# Designing a minibinder against a sigma-70 factor

The target is an RNA polymerase sigma-70 factor from Xanthocytophaga, possibly a single domain of it: MKKVNSDAVETLFKQYHKELCRWAYTFVRDKEQAQDIVQEVFLKLWKNREELDWGEQLRSYLYKSTTHVSLNHLERFQKKRTIHQYIQQSNDFVSNDTTDRVLFNELHEKVQQAIDNLPPKCKVIYLLSRQEGLKYQQIAEQLDLSVKTVENQMGIALEKLRIALKPYLSKEFLISILLLVVSWITEKV

The starting binder has 67 residues: SSDELDKIFSELFEKLKEKRETAEDPVEFLRVAMSLAKLYIKFLKNGKLTPEEKEKLKKIKKDIDKL

Structure prediction before any mutation:
Amino acid sequence: MKKVNSDAVETLFKQYHKELCRWAYTFVRDKEQAQDIVQEVFLKLWKNREELDWGEQLRSYLYKSTTHVSLNHLERFQKKRTIHQYIQQSNDFVSNDTTDRVLFNELHEKVQQAIDNLPPKCKVIYLLSRQEGLKYQQIAEQLDLSVKTVENQMGIALEKLRIALKPYLSKEFLISILLLVVSWITEKV
Amino acid sequence: SSDELDKIFSELFEKLKEKRETAEDPVEFLRVAMSLAKLYIKFLKNGKLTPEEKEKLKKIKKDIDKL
Repeated sequence: MKKVNSDAVETLFKQYHKELCRWAYTFVRDKEQAQDIVQEVFLKLWKNREELDWGEQLRSYLYKSTTHVSLNHLERFQKKRTIHQYIQQSNDFVSNDTTDRVLFNELHEKVQQAIDNLPPKCKVIYLLSRQEGLKYQQIAEQLDLSVKTVENQMGIALEKLRIALKPYLSKEFLISILLLVVSWITEKV
Repeated sequence: SSDELDKIFSELFEKLKEKRETAEDPVEFLRVAMSLAKLYIKFLKNGKLTPEEKEKLKKIKKDIDKL
């Protein structure tokens, strides 16, 4: 009864589509790419539906598949990164010019930029560790890598992040944030 | 009380300052630092924190300890 298997895939699509798109978005930071990634995942699920264990590990399969497809898309994007990144980062005229949160918004954007600029494998490994809380052994299993490769990639990610964010880690910058907060209080009656 | 919150914020900023030297992940450090600073500004504006904001402060305390 192949129609029953078709209904099962459609049911899973309705159930998981939204959360898998959010998951893919954490890697690619592009709504259309995230939707394409999830569509590809479900096409693969449909193609392999007779070989799947429909039991307790299906959610894990969907997340693992989404992570792998996301990594593949990131590797393609890295070759066209300059054009795509320029388009996504072309908000030179931010409209927050009158608010009291300009510094925090800039810092949030710089942090996100630093993560987005990581090489694809570094980026995926970093996000799996920090956003999903996966241990290195779990990341290695999910990406079909050795634990040593995961450790090396994480080390590279942390070094690149440290270099990119160095101005915001300085003692002078942190003191400046604190002085700004104190000055705001003393100027307010 | 407002005096207790002042002491809590002071202690957390000192812990965060110490963690700057030892934190492995600069993104985690900066996110926690920004969260604490933003919550402190709300406290200074309002003189108090809502129950939800007090829960955020407890979470920030745990996040600092993890750095």

The site is largely helical and hydrophobic, running from target Phe104 and Val111 across Leu161 and Leu169 to Val181, with Tyr126, Arg130 and Arg162 offering polar contacts. The binder meets it with two helices and their connecting loop. All structures and binding effects here are computed, not measured. Each step modifies the baseline, the best design so far.

## Step 1. E24L and F29H

This pair is predicted to weaken binding. In the baseline, loop residue Glu24 lies against target Leu158, and Phe29 on helix 2 covers target Leu169 and Leu174. Polar histidine may suit those leucines poorly, but the variant cannot be placed reliably, leaving the cause uncertain.

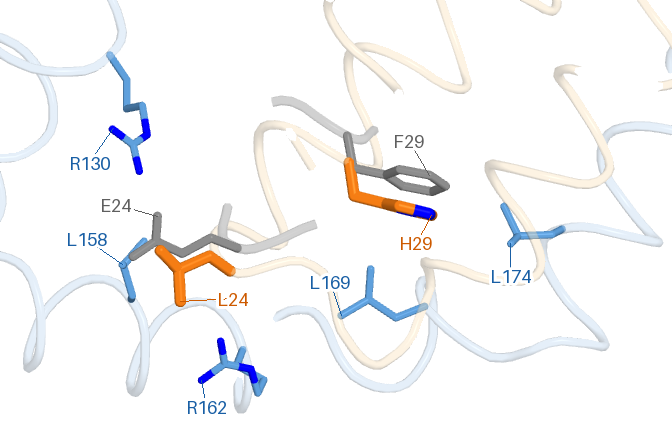
E24L and F29H with target Leu158, Leu169 and Leu174; in close-ups, old side chains are gray, new ones orange and target residues blue. In every panel, a dashed line is a polar contact in that particular model; the discussion ignores those that don't recur across predictions.

## Step 2. P26D, L30I and K38N

With these helix 2 substitutions, the design is expected to be a weaker binder. Pro26 and Leu30 ordinarily share a hydrophobic patch around target Leu165 and Leu169, while Lys38 rests on target Phe104. Burying aspartate could be costly, although no dependable structure emerges to check this.

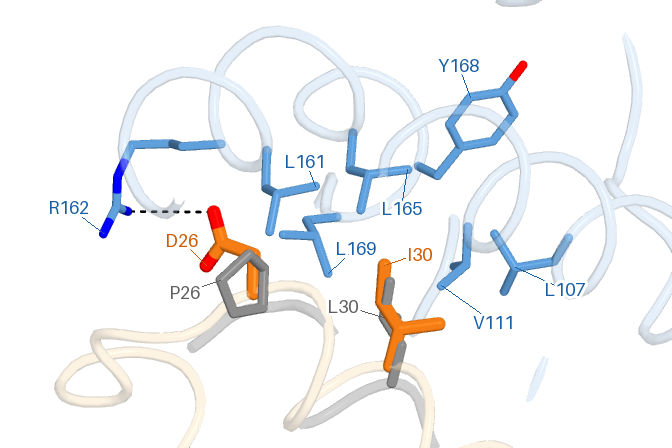
L30I and P26D with target Val111, Leu161, Leu165 and Leu169.

## Step 3. V27L, M34F and L44Y

The modelled interaction gets weaker. Along helix 2, the original Val27 meets target Val111, Ile115 and Leu161, Met34 meets Phe104 and Leu107, and Leu44 meets Ile185. All three replacements are bulkier, so crowding is plausible, but the variant's position is unresolved.

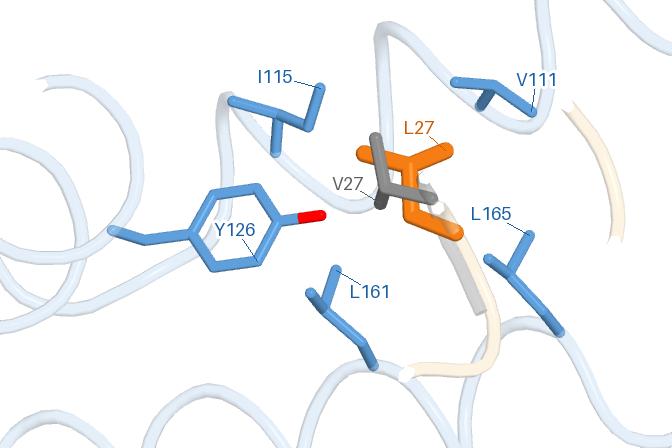
V27L with target Val111, Ile115 and Leu161.

## Step 4. R20H, P26F and R31H

This variant is predicted to bind worse. Arg20 on helix 1 had hydrogen-bonded to the backbone of target Leu169, while Arg31 had no steady partner. Phenylalanine may be too large for the niche of Pro26, though the binding geometry is too uncertain to tell.

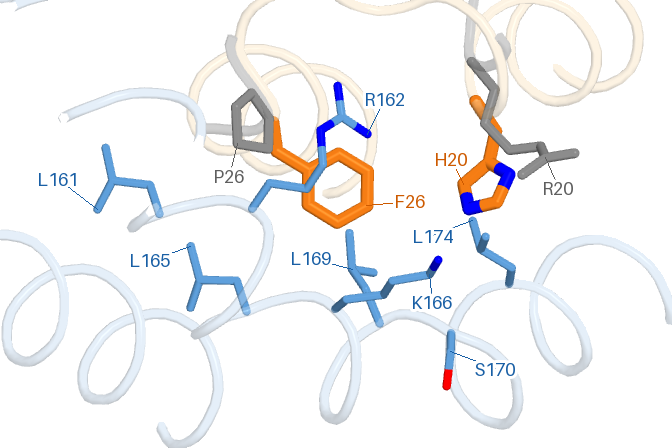
P26F and R20H with target Leu161, Leu165, Leu169 and Leu174.

## Step 5. K17Y

K17Y is predicted to strengthen binding and enters the baseline. Lys17 on helix 1 had no lasting target contact, whereas tyrosine lies against target Lys171 and Leu174, probably covering their nonpolar carbons with its ring. Elsewhere, binder Glu24 gains a salt bridge to target Arg130, and Arg20 loses its hydrogen bond to Leu169.

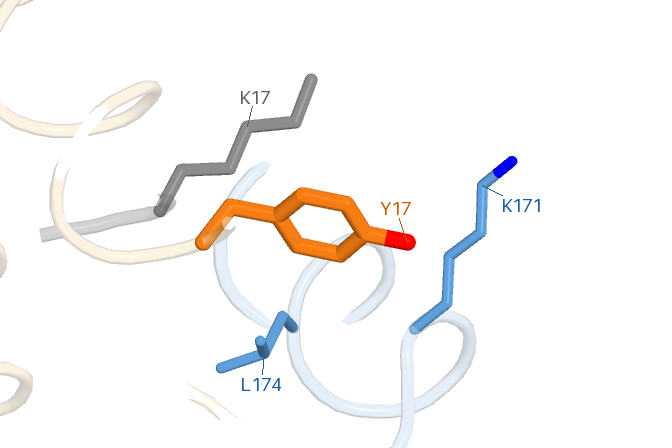
K17Y with target Lys171 and Leu174.

## Step 6. F29L

The leucine variant is expected to be a weaker binder. Phe29 sits against target Leu169, which the smaller side chain only grazes, and binder Leu30 loses target Leu107. Hydrophobicity alone seems insufficient here, with the ring's size or shape also mattering.

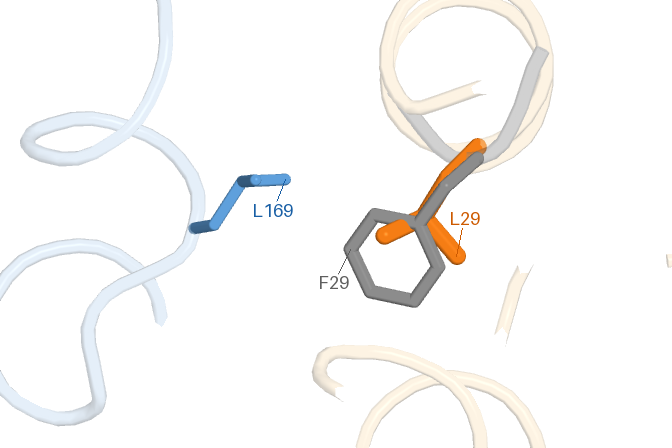
F29L with target Leu169.

## Step 7. P26E, A37E and K38G

Together these are predicted to weaken binding sharply, and no trustworthy complex results. Glutamates replace Pro26, among the target's leucines, and Ala37, against target Phe104. Charge at these nonpolar contacts is a likely penalty, and glycine may also loosen helix 2.

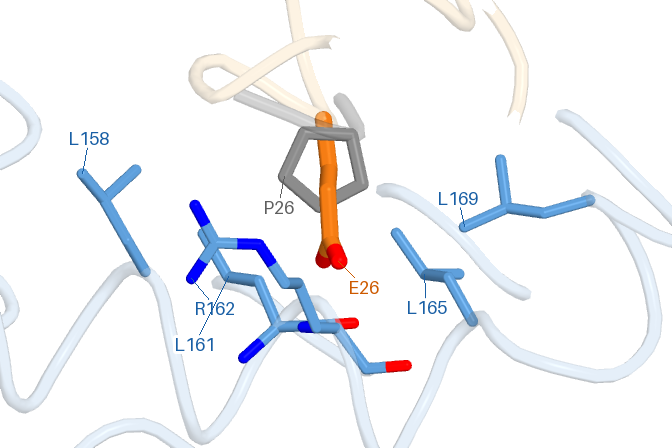
P26E, with the variant laid onto the earlier pose, beside target Leu161, Leu165 and Leu169.

## Step 8. D25E

The modelled interaction gets much weaker. Loop residue Asp25 hydrogen-bonds to target Tyr126, forms a salt bridge with Arg130 and touches Leu158. Glutamate keeps the charge but adds a methylene group. The variant has no reliable placement, yet this lone substitution suggests that the acid's exact reach matters.

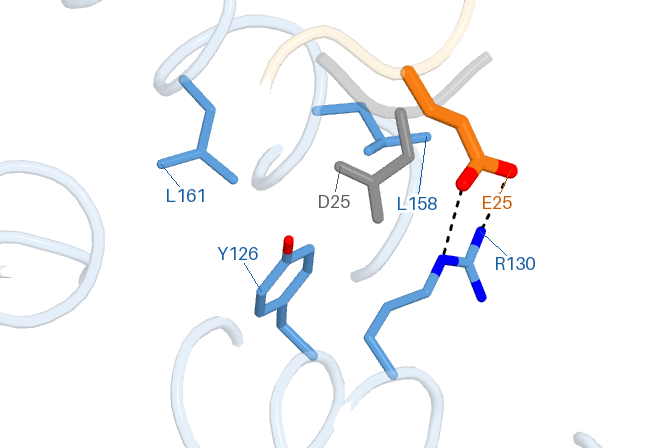
D25E with target Tyr126, Arg130 and Leu158.

## Step 9. K38E

Predicted binding is essentially unchanged, so the baseline keeps lysine. Both side chains rest on target Phe104, presumably through their aliphatic stems, which would explain the tolerance of charge reversal. A new salt bridge from binder Glu28 to target Arg130 brings no evident net gain.

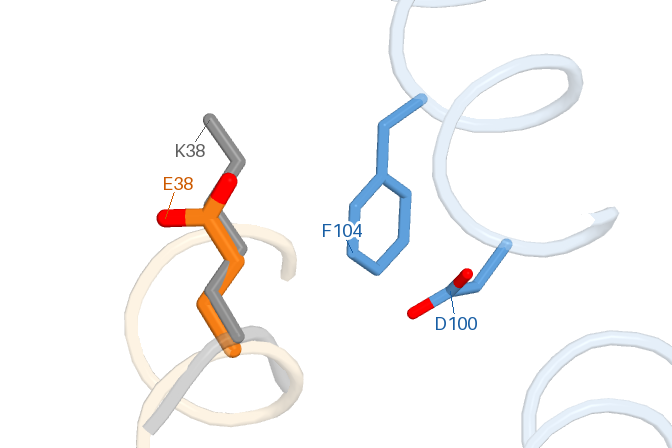
K38E with target Asp100 and Phe104.

## Step 10. Y40H and I41Q

This helix 2 pair is predicted to bind better and is carried forward. His40 keeps the contact tyrosine made with target Val181. Ile41 lay against target Phe104 and Val181, whereas glutamine only brushes these, Asp100 and Trp184. An amide may suit the acidic neighbour, but the contacts do not clearly explain the gain.

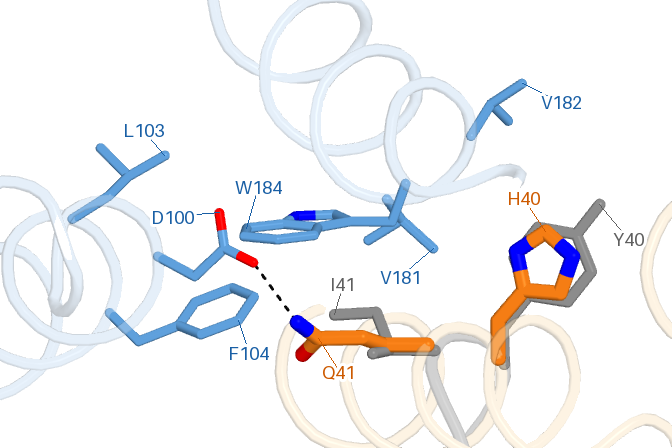
I41Q and Y40H with target Asp100, Phe104, Val181 and Trp184.

## Step 11. F13W and R31L

The result is expected to be a far weaker binder. On helix 1, Trp13 retains phenylalanine's contact with target Leu178 and adds Val182. Arg31 skimmed target Ile115, but Leu31 meets Tyr126. The binder shifts, and its Tyr17 loses target Lys171, so the new hydrophobic contacts may come at the expense of the overall fit.

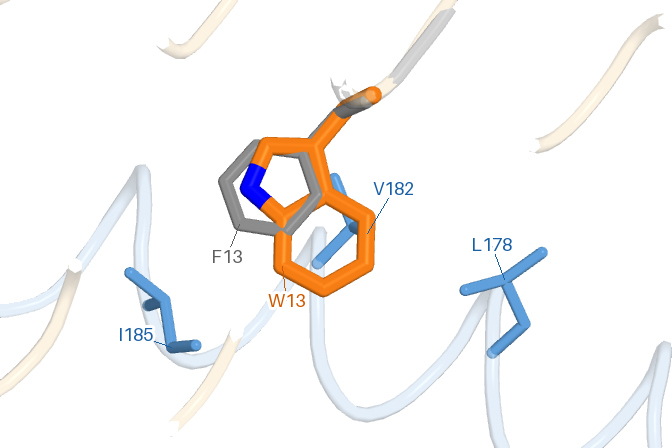
F13W, with the old binder laid onto the new pose, beside target Leu178 and Val182.

## Step 12. F13L, R20N and F29L

These substitutions are predicted to weaken binding. Leu13 still meets target Leu178, and Asn20 still meets Leu174. Leu29, however, loses Leu174 and only just reaches Leu169. This echoes step 6 and makes F29L a likely contributor.

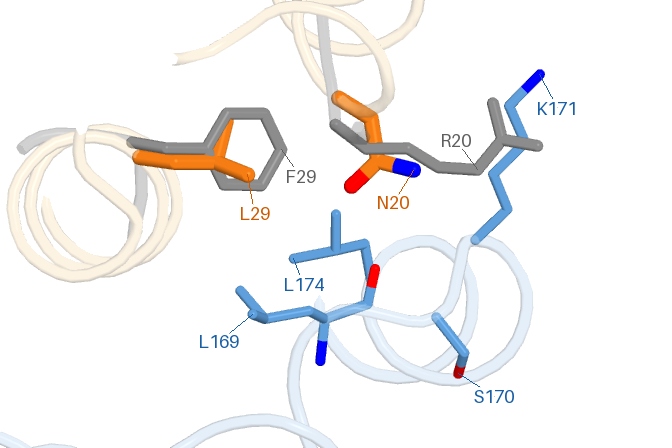
R20N and F29L with target Leu169 and Leu174.

## Step 13. R31L and K38Y

This design is predicted to bind much worse. Leu31 engages target Tyr126 and Leu161, and position 38 trades Phe104 for His108. The binder moves again, pulling its Phe13, Tyr17 and Arg20 from their partners Leu178, Lys171 and Leu174. R31L is common to both displaced designs and may favor another arrangement, though it is never tested alone.

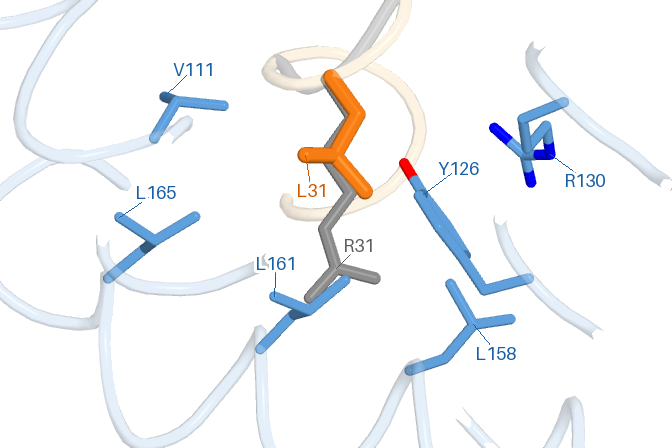
R31L, with the old binder laid onto the new pose, beside target Tyr126 and Leu161.

## Step 14. R20V, A23V and K38E

The modelled interaction gets stronger, and all three join the baseline. Where Arg20 touched target Leu174, compact valine nestles against Leu169, Ser170, Lys171 and Leu174. In the loop, position 23 loses a backbone hydrogen bond to target Arg162. Glu38 keeps target Phe104 and hydrogen-bonds to His108.

Binder Phe13, Tyr17 and Glu21 also gain contacts, while Phe29 gives up Leu169. Closer seating of helix 1 may explain the gain, but no single substitution can be credited.

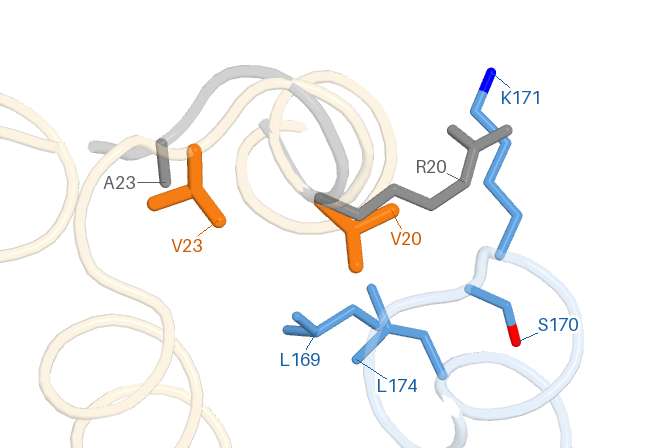
R20V and A23V with target Leu169, Ser170, Lys171 and Leu174.

## Step 15. Y17H, R31A and E38D

A large weakening of binding is predicted. His17 abandons tyrosine's contacts with target Lys171 and Ile175, and Ala31 loses arginine's glancing contacts. The shorter Asp38 keeps the bond to target His108 but leaves Phe104. Binder Phe13 also loses both its leucine partners, suggesting that helix 1 is less well seated.

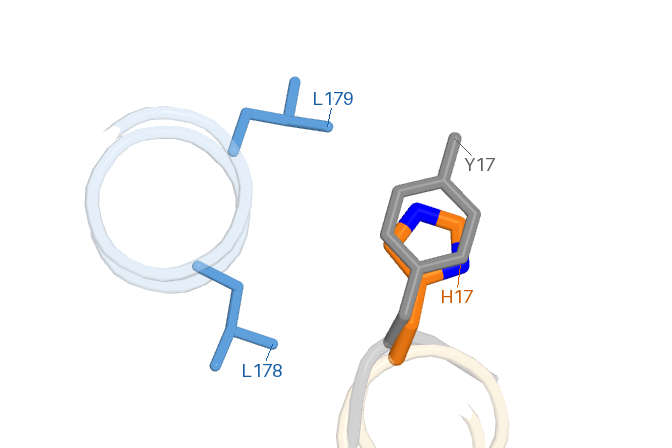
Y17H, with the old binder laid onto the new pose, beside target Leu178 and Leu179.

## Step 16. E21I

Isoleucine at this loop position is predicted to weaken binding. It touches target Lys171 as glutamate did, but cannot complement its charge. The effect may spread further, since binder Phe13 loses target Leu174, His40 loses Val181, and Glu38 loses its bond to His108.

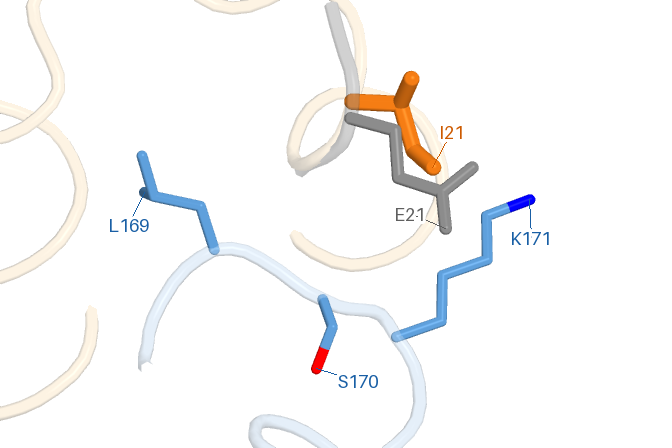
E21I with target Leu169, Ser170 and Lys171.

## What this target wants

The best design comes from step 14 and carries K17Y, R20V, A23V, K38E, Y40H and I41Q: SSDELDKIFSELFEKLYEKVETVEDPVEFLRVAMSLAELHQKFLKNGKLTPEEKEKLKKIKKDIDKL

It is predicted to bind far better than the starting design, with a confidently modelled interface.

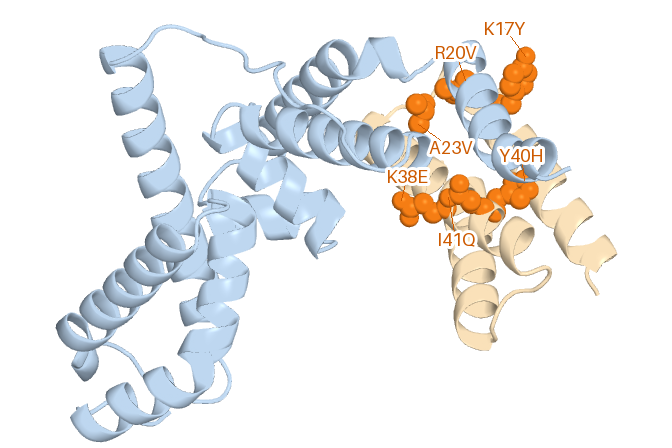
The final complex, with the target pale blue, the binder pale orange and side chains that differ from the start as orange spheres.

The predictions favor a closely fitted hydrophobic core, with binder Pro26, Val27 and Leu30 against the target's Val111–Leu165–Leu169 patch, Met34 against Leu107 and Ala37 against Phe104. Aromatic Phe13, Tyr17 and Phe29, together with compact Val20, cover the stretch from target Leu169 to Leu178. His40 and Leu44 cover Val181.

Around this core, the models favor matched polar groups: binder Asp25 for Tyr126 and Arg130, Glu28 for Arg130, Glu21 beside Lys171, Glu38 for His108, and Gln41, which hydrogen-bonds to Asp100 in the final model.

The clearest changes to avoid, each predicted to weaken binding on its own, are lengthening Asp25, shrinking Phe29 to leucine and replacing Glu21 with isoleucine. Replacing Pro26 or Arg31, or adding bulk or charge to the helix 2 core, also looks unfavorable, though that evidence comes only from combined substitutions.